# Side-chain swaps in a minibinder against UPF0102 protein KF813_12385

The binder covers one face of a helix, and a neighboring strand and loop, on UPF0102 protein KF813_12385 from a Trueperaceae bacterium. This surface mixes leucines and aromatic rings with positively charged arginine and lysine side chains.

Target sequence: MGGRHEDRSRPELRQAPRSHWAERVARDYLERRGWRTLATNYRLRGGEIDLVMQTPAGEQPGEQPGDQESTVVFVEVKQRASHAHGHAAEAISRRKLTKIRLAANHYLAFKLRNADARSRIDAVLVSGTETEHAVTHLEAVG

Starting binder, 75 residues: EELDVKFYFLKIGDDVYVFAKQGDEYGIFKIPNEDLELLLEDEDFSDFEVIGNGDFESEEDFKEAFEKALEKALQ

Computed backbone of the complex, before any changes:
């Protein structure tokens, strides 16, 4: 369960509206599946990674080290108001993926100090409203 | 909140190696070749440099060439 450390040092003058709850929903969805949040809103030169997560490794009782290595997953959260399909806006553009990859590799090298860590980029689609929503997790989208 | 990072690029065949400098810290990593062209077109990256282009027989030769190219770029 959730963040014991709070980094709300001061209020921001302006935030990207609506994406806050979708990011919380995406984060909660992944955490309930055993993923751990390493960072949120990691920005580099116009590239932003909404969530940096780590997959579980050997969490079941009695399991020993040596299970499959965990993966660092860079997550793009996309928000939709409805269940409409076929929208090009749901794809991550090539330009955005380029910046996400650069930011992701920077994170691995500087924050984790391991540029060769196992990693991938996922998308989490959140559709609906804060009180009535659906989550679709798309693995390895870039 | 945005990090102040300087990027230097060395293209070798289909790979692009990135040297990233942040204050006194350095990191080296790879990006796909096609990413470099898109980054070069982006105004957010107007201050980054391509410091070399070539093919190398070994990783040791690459590291030496990269370090030399980087030293020239930082002078």
């Amino acid at each position: 369960m959730g963040g014991r450390h709070e980094d709300r040092s001061r209020p921001e003058l302006r935030q990207a509206p609506r994406s806050h709850w979708a990011e919380r929903v995406a984060r909660d969805y992944l955490e309930r599946r055993g993923w751990r949040t390493l960072a949120t809103n990691y920005r580099l030169r116009g590239g932003e990674i909404d969530l940096v997560m780590q997959t579980p490794a050997g969490e079941q009782p009695g399991e020993q080290p040596g299970d499959q290595e965990s993966t660092v997953v860079f997550v793009e959260v996309k928000q939709r108001a409805s269940h409409a399909h076929g929208h090009a806006a749901e794809a991550i553009s090539r330009r955005k993926l380029t910046k996400i990859r650069l930011a992701a590799n920077h994170y691995l090298a500087f924050k984790l100090r391991n540029a060769d860590a196992r990693s991938r980029i996922d998308a989490v689609l959140v559709s609906g409203t804060e009180t009535e929503h659906a989550v679709t997790h798309l693995e390895a989208v870039g | 909140e945005e990090l102040d990072v300087k990027f230097y690029f060395l293209k070798i065949g289909d790979d692009v190696y990135v040297f990233a400098k942040q204050g006194d810290e350095y990191g080296i990593f790879k990006i796909p070749n096609e990413d470099l062209e898109l980054l070069l077109e982006d105004e957010d990256f107007s201050d980054f440099e391509v410091i070399g282009n070539g093919d190398f027989e070994s990783e040791e030769d690459f590291k030496e060439a990269f370090e030399k190219a980087l030293e020239k770029a930082l002078q």

All structures here are predicted, and every binding outcome is calculated from them rather than measured. Each design applies one or more swaps to the binder that is the running best and is compared with it.

## F29H

Binder F29, on the third strand, rests against L102, N105 and H106 of the target helix. With histidine in its place, the modelled interaction gets much weaker. No reliable bound arrangement emerges, probably because the smaller, more polar ring is a poor partner for L102.

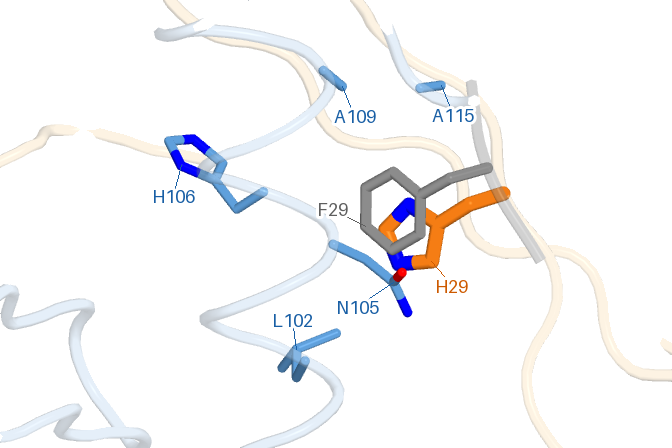
F29H beside target L102, N105, H106 and A109, with the old side chain gray, the new one orange and target residues blue. Each close-up shows one of several predicted models, with close polar atoms joined by dashes; the text goes by what most predictions agree on, which may be fewer bonds.

## L38F

L38, in the binder's first helix, lies against target R94, R95 and T98. The calculation rates phenylalanine about equally, and the swap is not kept. The ring meets the same residues, suggesting room for extra bulk, although binder E2 and L3 lose contacts elsewhere.

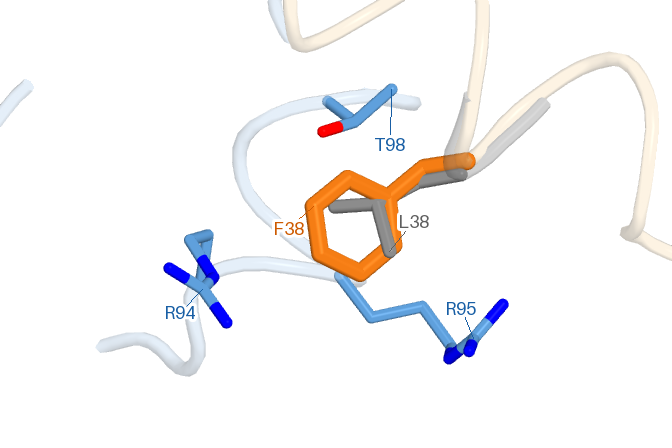
L38F with target R94, R95 and T98.

## V5D+G27W

Binder V5 sits in a loop against target L44 and H106, with a backbone hydrogen bond to R45. Strand residue G27 grazes target A109 and F110. The pair is strongly disfavored by the calculation, which cannot place the binder with confidence. Burying a charge beside L44 or crowding the helix with tryptophan could each be responsible.

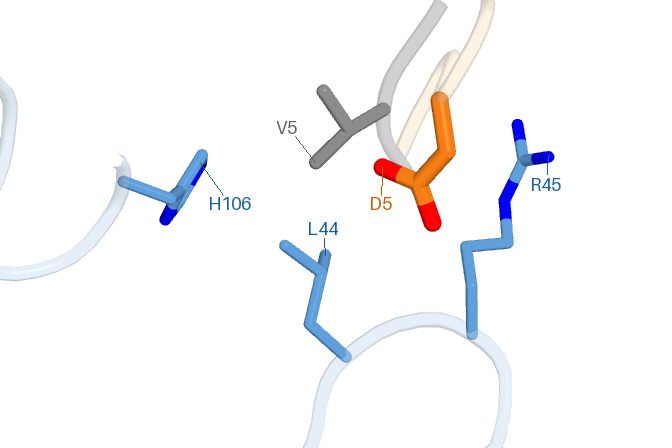
V5D, laid onto the earlier design's pose, with target L44, R45 and H106.

## E34D

E34, in the binder's first helix, only brushes target R94. Shortening it leaves the modelled interaction essentially unchanged, and the starting design remains the running best. D34 has no steady target contact, and binder F7 loses touch with target R45; neither contact appears to matter much.

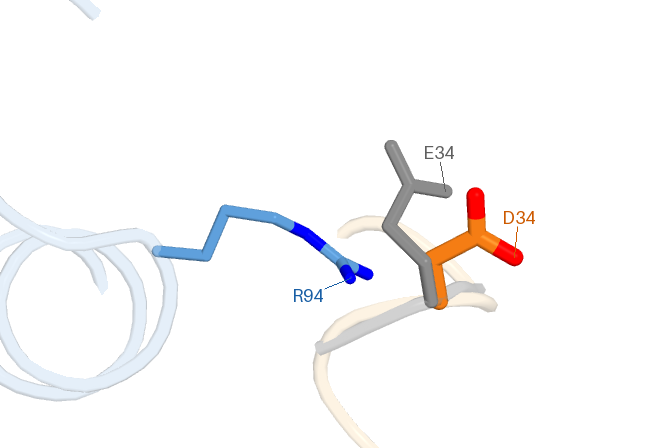
E34D near target R94.

## I12N

Binder I12, on the first strand, makes no lasting contact with the target. The calculation favors asparagine, and this design becomes the running best. N12 is also clear of the target, so the contacts do not explain the gain.

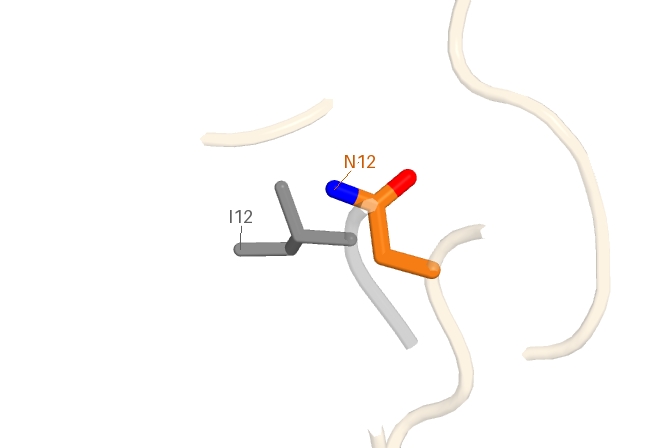
I12N, with no target residue close enough to draw.

## D15N+G27A+L38D

In the binder, D15 is off the interface, G27 skims target A109 and F110, and L38 leans on target R94 and T98. Together the swaps weaken the modelled interaction and are dropped. A27 now meets F110, while D38 forms a salt bridge with R94 and a hydrogen bond to T98. These gains may not repay the loss of leucine's nonpolar surface, but no swap is isolated.

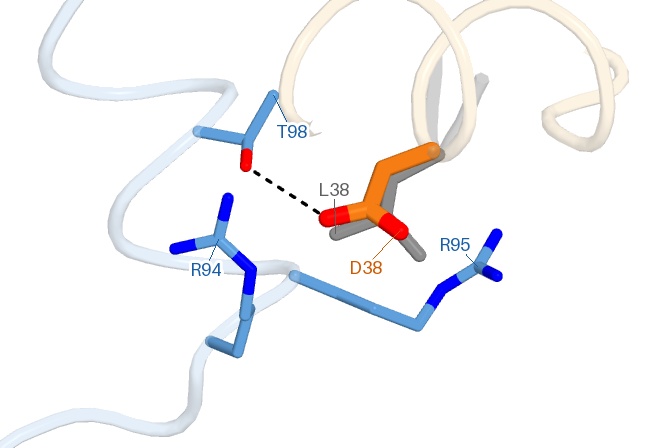
L38D with target R94, R95 and T98.

## A20G+L39I

Binder A20, on the second strand, touches target F110, and L39, in the first helix, fits against target T98 and L102. The modelled interaction is far weaker after these swaps, with no dependable pose. Glycine removes a methyl group and may loosen the strand, while isoleucine branches closer to the backbone than leucine and may fit poorly.

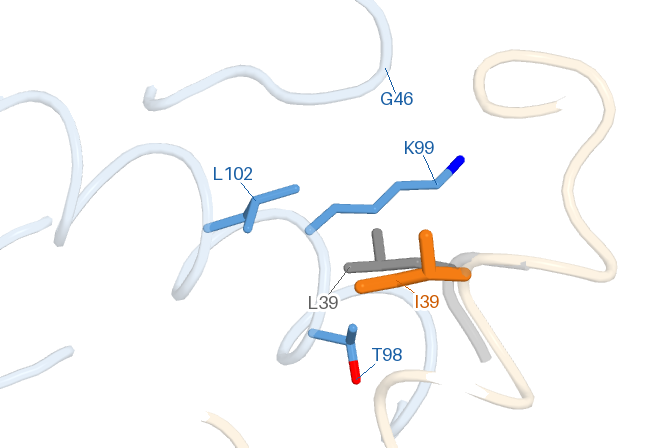
L39I with target G46, T98, K99 and L102.

## L3I+Y26F

In the running best, binder L3 lies on target Y42 and L44 and forms a backbone-to-backbone hydrogen bond with R43. Binder Y26 just reaches target F110. The modelled interaction gets stronger, and both swaps join I12N in the running best. I3 keeps the leucine's contacts and adds target H106, while F26 stays marginal. Isoleucine may suit the extended backbone beside the target strand, though the lost hydroxyl at position 26 could also contribute.

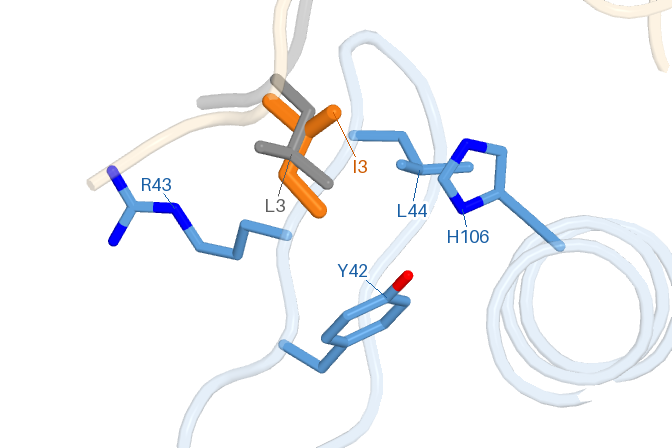
L3I with target Y42, R43, L44 and H106.

## F26Y+F29I+L39M

Binder F26 grazes target F110, F29 covers target L102, N105 and H106, and L39 contacts target T98 and L102. The calculation heavily disfavors this combination and finds no convincing pose. Both larger contacts remain nonpolar, so shape may matter around L102, although the restored tyrosine cannot be excluded as a contributor.

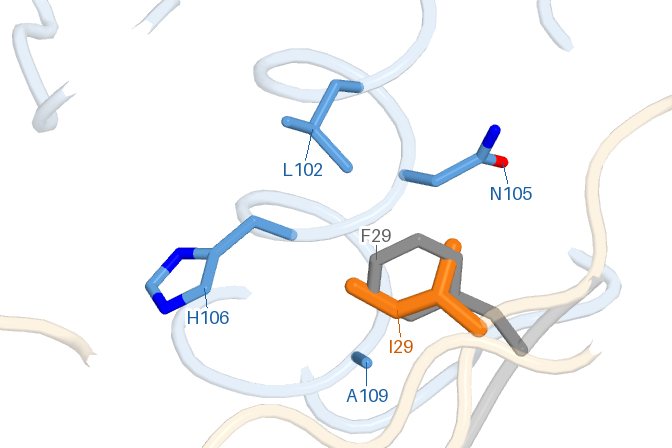
F29I with target L102, N105, H106 and A109.

## I3D+F29T+S46T

Binder I3 lies against target Y42, L44 and H106, F29 sits on the target helix, and loop residue S46 brushes target R45. A much weaker modelled interaction results, and the binder's placement becomes uncertain. Two hydrophobic contacts turn polar at once. The F29H result suggests that losing the phenylalanine could be enough by itself.

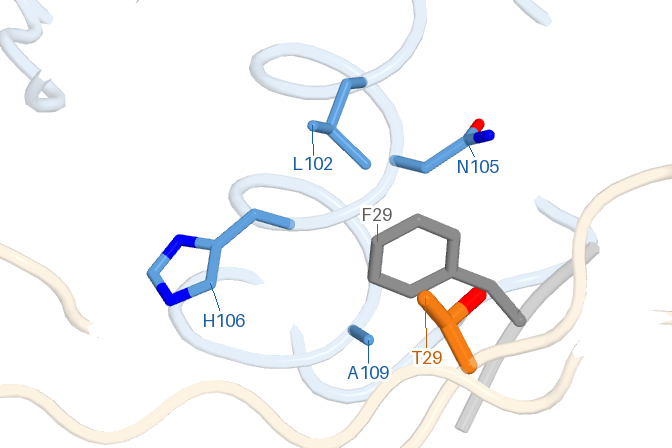
F29T with target L102, N105, H106 and A109.

## D35H+L39M+E41D

Along the binder's first helix, D35 hydrogen-bonds to target T98 and pairs with R101, L39 touches target T98 and L102, and E41 pairs with target R95. This design is sharply disfavored by the calculation. M39 keeps the leucine's partners, but H35 merely rests on R101 and the shorter D41 hardly reaches R95. The lost salt bridges are a plausible cause, though methionine may also fit less well.

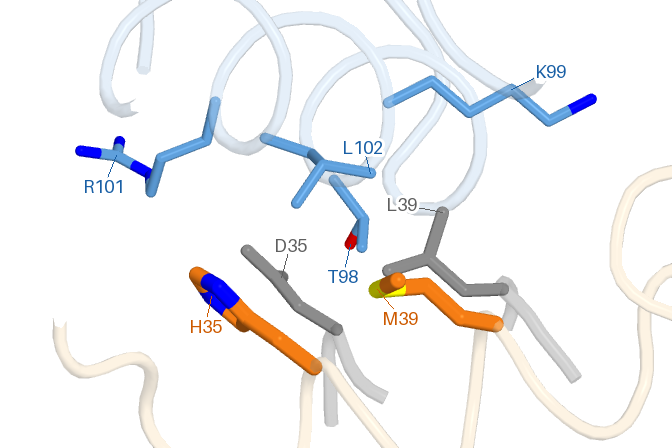
D35H+L39M with target T98, K99, R101 and L102.

## F48V

Binder loop residue F48 has no consistent target contact. Valine makes little difference to the modelled interaction, so the running best stands. V48 grazes target R45, binder D44 gains a backbone hydrogen bond to that arginine, and binder L38 loses contact with target R95. The ring appears dispensable.

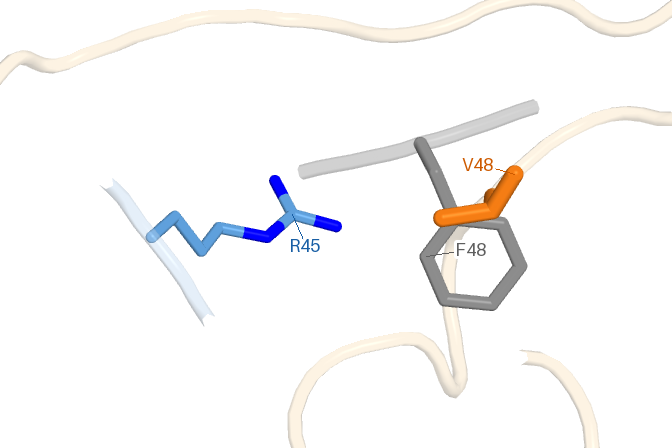
F48V near target R45.

## E2D+Q22H+F45V

Binder E2 lies along target L44 and R45, forming a salt bridge with the latter. Q22 hydrogen-bonds to target H106 and touches F110, and binder F45 meets target L102. The swaps make the modelled interaction weaker. D2 pairs with target R43 instead, H22 keeps only F110, and V45 loses steady contact. Binder F48 now reaches L102 and other contacts appear, but they apparently do not compensate.

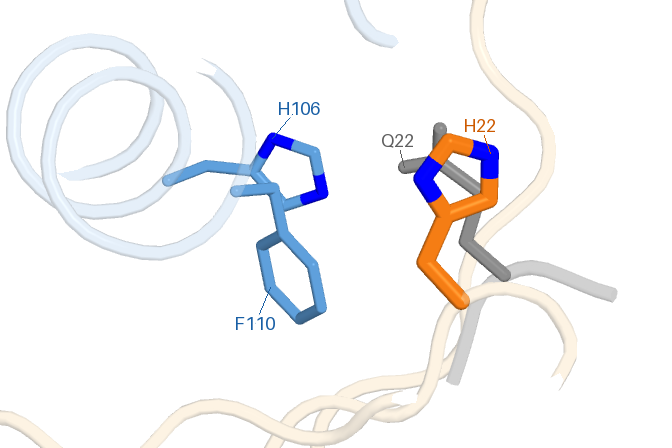
Q22H with target H106 and F110.

## F7A+E41I+D42E

F7, on the binder's first strand, sits against target L44 and L102, while binder E41 and D42 form salt bridges with target R95 and K99, respectively. The calculation strongly disfavors the design and yields no trustworthy pose. Alanine probably leaves a gap between the leucines, and isoleucine cannot pair with R95; their separate costs are unknown.

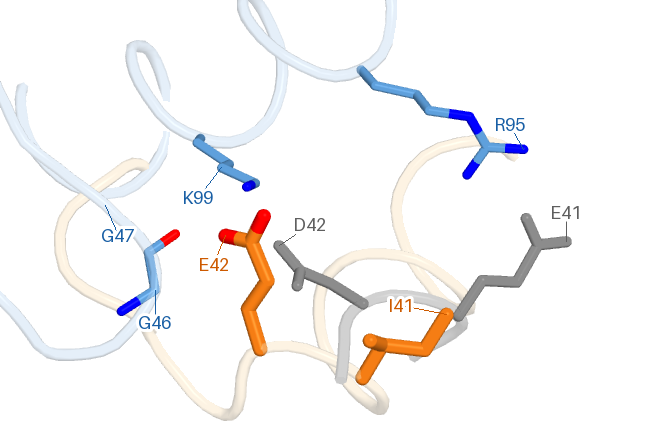
E41I+D42E, laid onto the earlier design's pose, with target G46, G47, R95 and K99.

## L39V

Binder L39 spans target T98 and L102. With valine as the only swap, the modelled interaction becomes much weaker. V39 hardly touches T98 and misses L102, and neighboring L38 loses target R95. Valine seems too short. Since the designs containing isoleucine or methionine here also fare badly, leucine's particular shape may matter as well as its reach.

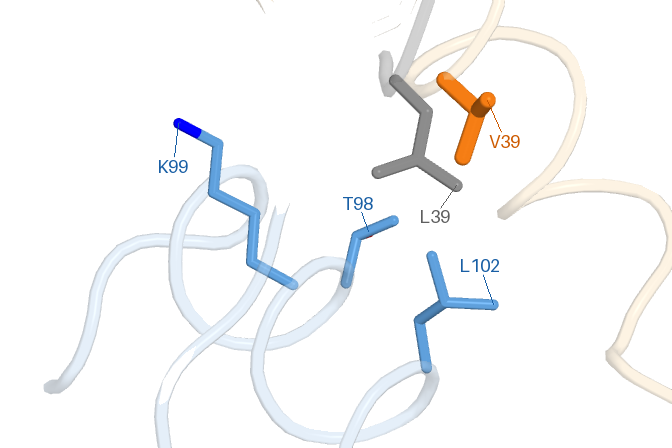
L39V with target T98, K99 and L102.

## F7Y+K30R+E41P

Binder F7 touches target L44 and L102, K30 skims target N105, and E41 pairs with target R95. The calculation disfavors this set. Y7 retains only L102, R30 stays marginal, and P41 has no steady target contact, although binder I3, D44 and F48 gain contacts with the target loop. Proline removes a salt bridge and may distort the binder helix, but its effect is not isolated.

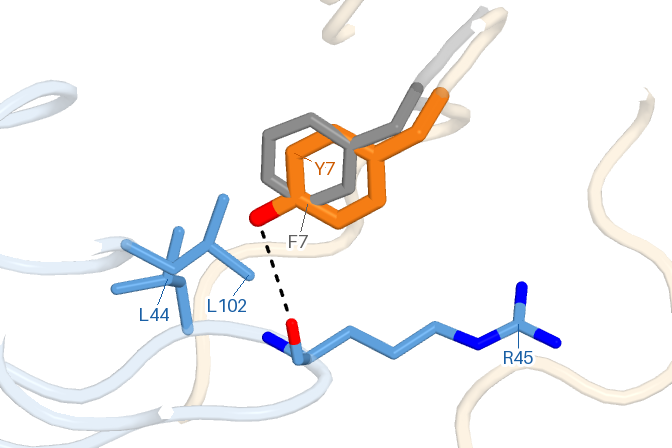
F7Y with target L44, R45 and L102.

## F7Y+F48V+I51L

Binder F7 again starts against target L44 and L102, while F48 and the fourth-strand residue I51 lack steady target contacts. The modelled interaction gets stronger, and all three swaps enter the running best. Y7 hydrogen-bonds to the backbone of target R45 and lies against R45 and L102. V48 grazes R45, and L51 stays off the interface. Binder I3 and K30 gain backbone hydrogen bonds to target R45 and N105, respectively, and binder P32 meets target R101.

The tyrosine's hydrogen bond may help, especially as F48V alone changes little. However, Y7 lacks that bond in the disfavored F7Y+K30R+E41P design, and I51L is never tested alone, so the gain belongs to the combination.

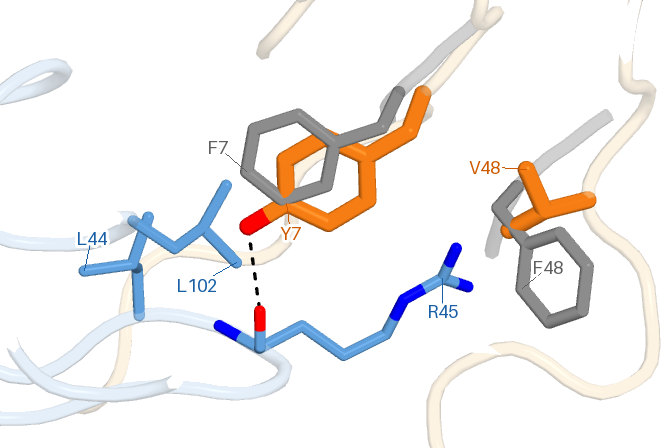
F7Y+F48V with target L44, R45 and L102.

## The overall best design

The best design carries L3I+F7Y+I12N+Y26F+F48V+I51L. Its modelled interaction is far stronger than that of the starting binder, and its interface is predicted with confidence.

Final binder: EEIDVKYYFLKNGDDVYVFAKQGDEFGIFKIPNEDLELLLEDEDFSDVEVLGNGDFESEEDFKEAFEKALEKALQ

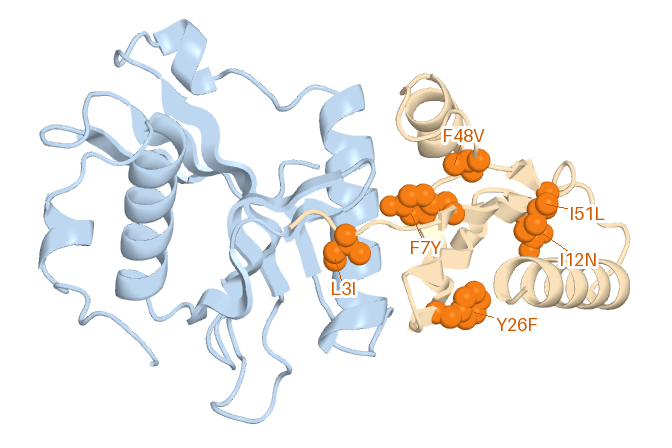
The whole final complex, with the target pale blue, the binder pale orange and side chains that differ from the start as orange spheres.

## What the predictions favor on this target

The predictions favor close nonpolar packing around target L102. The clearest evidence, from single swaps, supports phenylalanine at binder position 29 and leucine at 39. Combined swaps also suggest keeping aromatic rings at binder positions 7 and 45, with tyrosine at 7 able to reach the target backbone.

Beside target Y42 and L44, the favored design places hydrophobic I3 and V5, which also form backbone hydrogen bonds to the target. Binder A20 and Q22 cover target F110, and Q22 hydrogen-bonds to target H106.

Acidic side chains complement the surrounding positive charge: binder E2, D35, E41, D42 and D47 pair with target R43, R101, R95, K99 and R45, respectively, though none is tested alone. Binder positions 34, 38 and 48 tolerate aspartate, phenylalanine and valine, in that order.

The calculations argue against shrinking the side chains around target L102 or swapping out F29. With less certainty, they also disfavor aspartate at binder positions 3, 5 and 38, tryptophan at 27, and swaps that break the salt bridges to the target helix.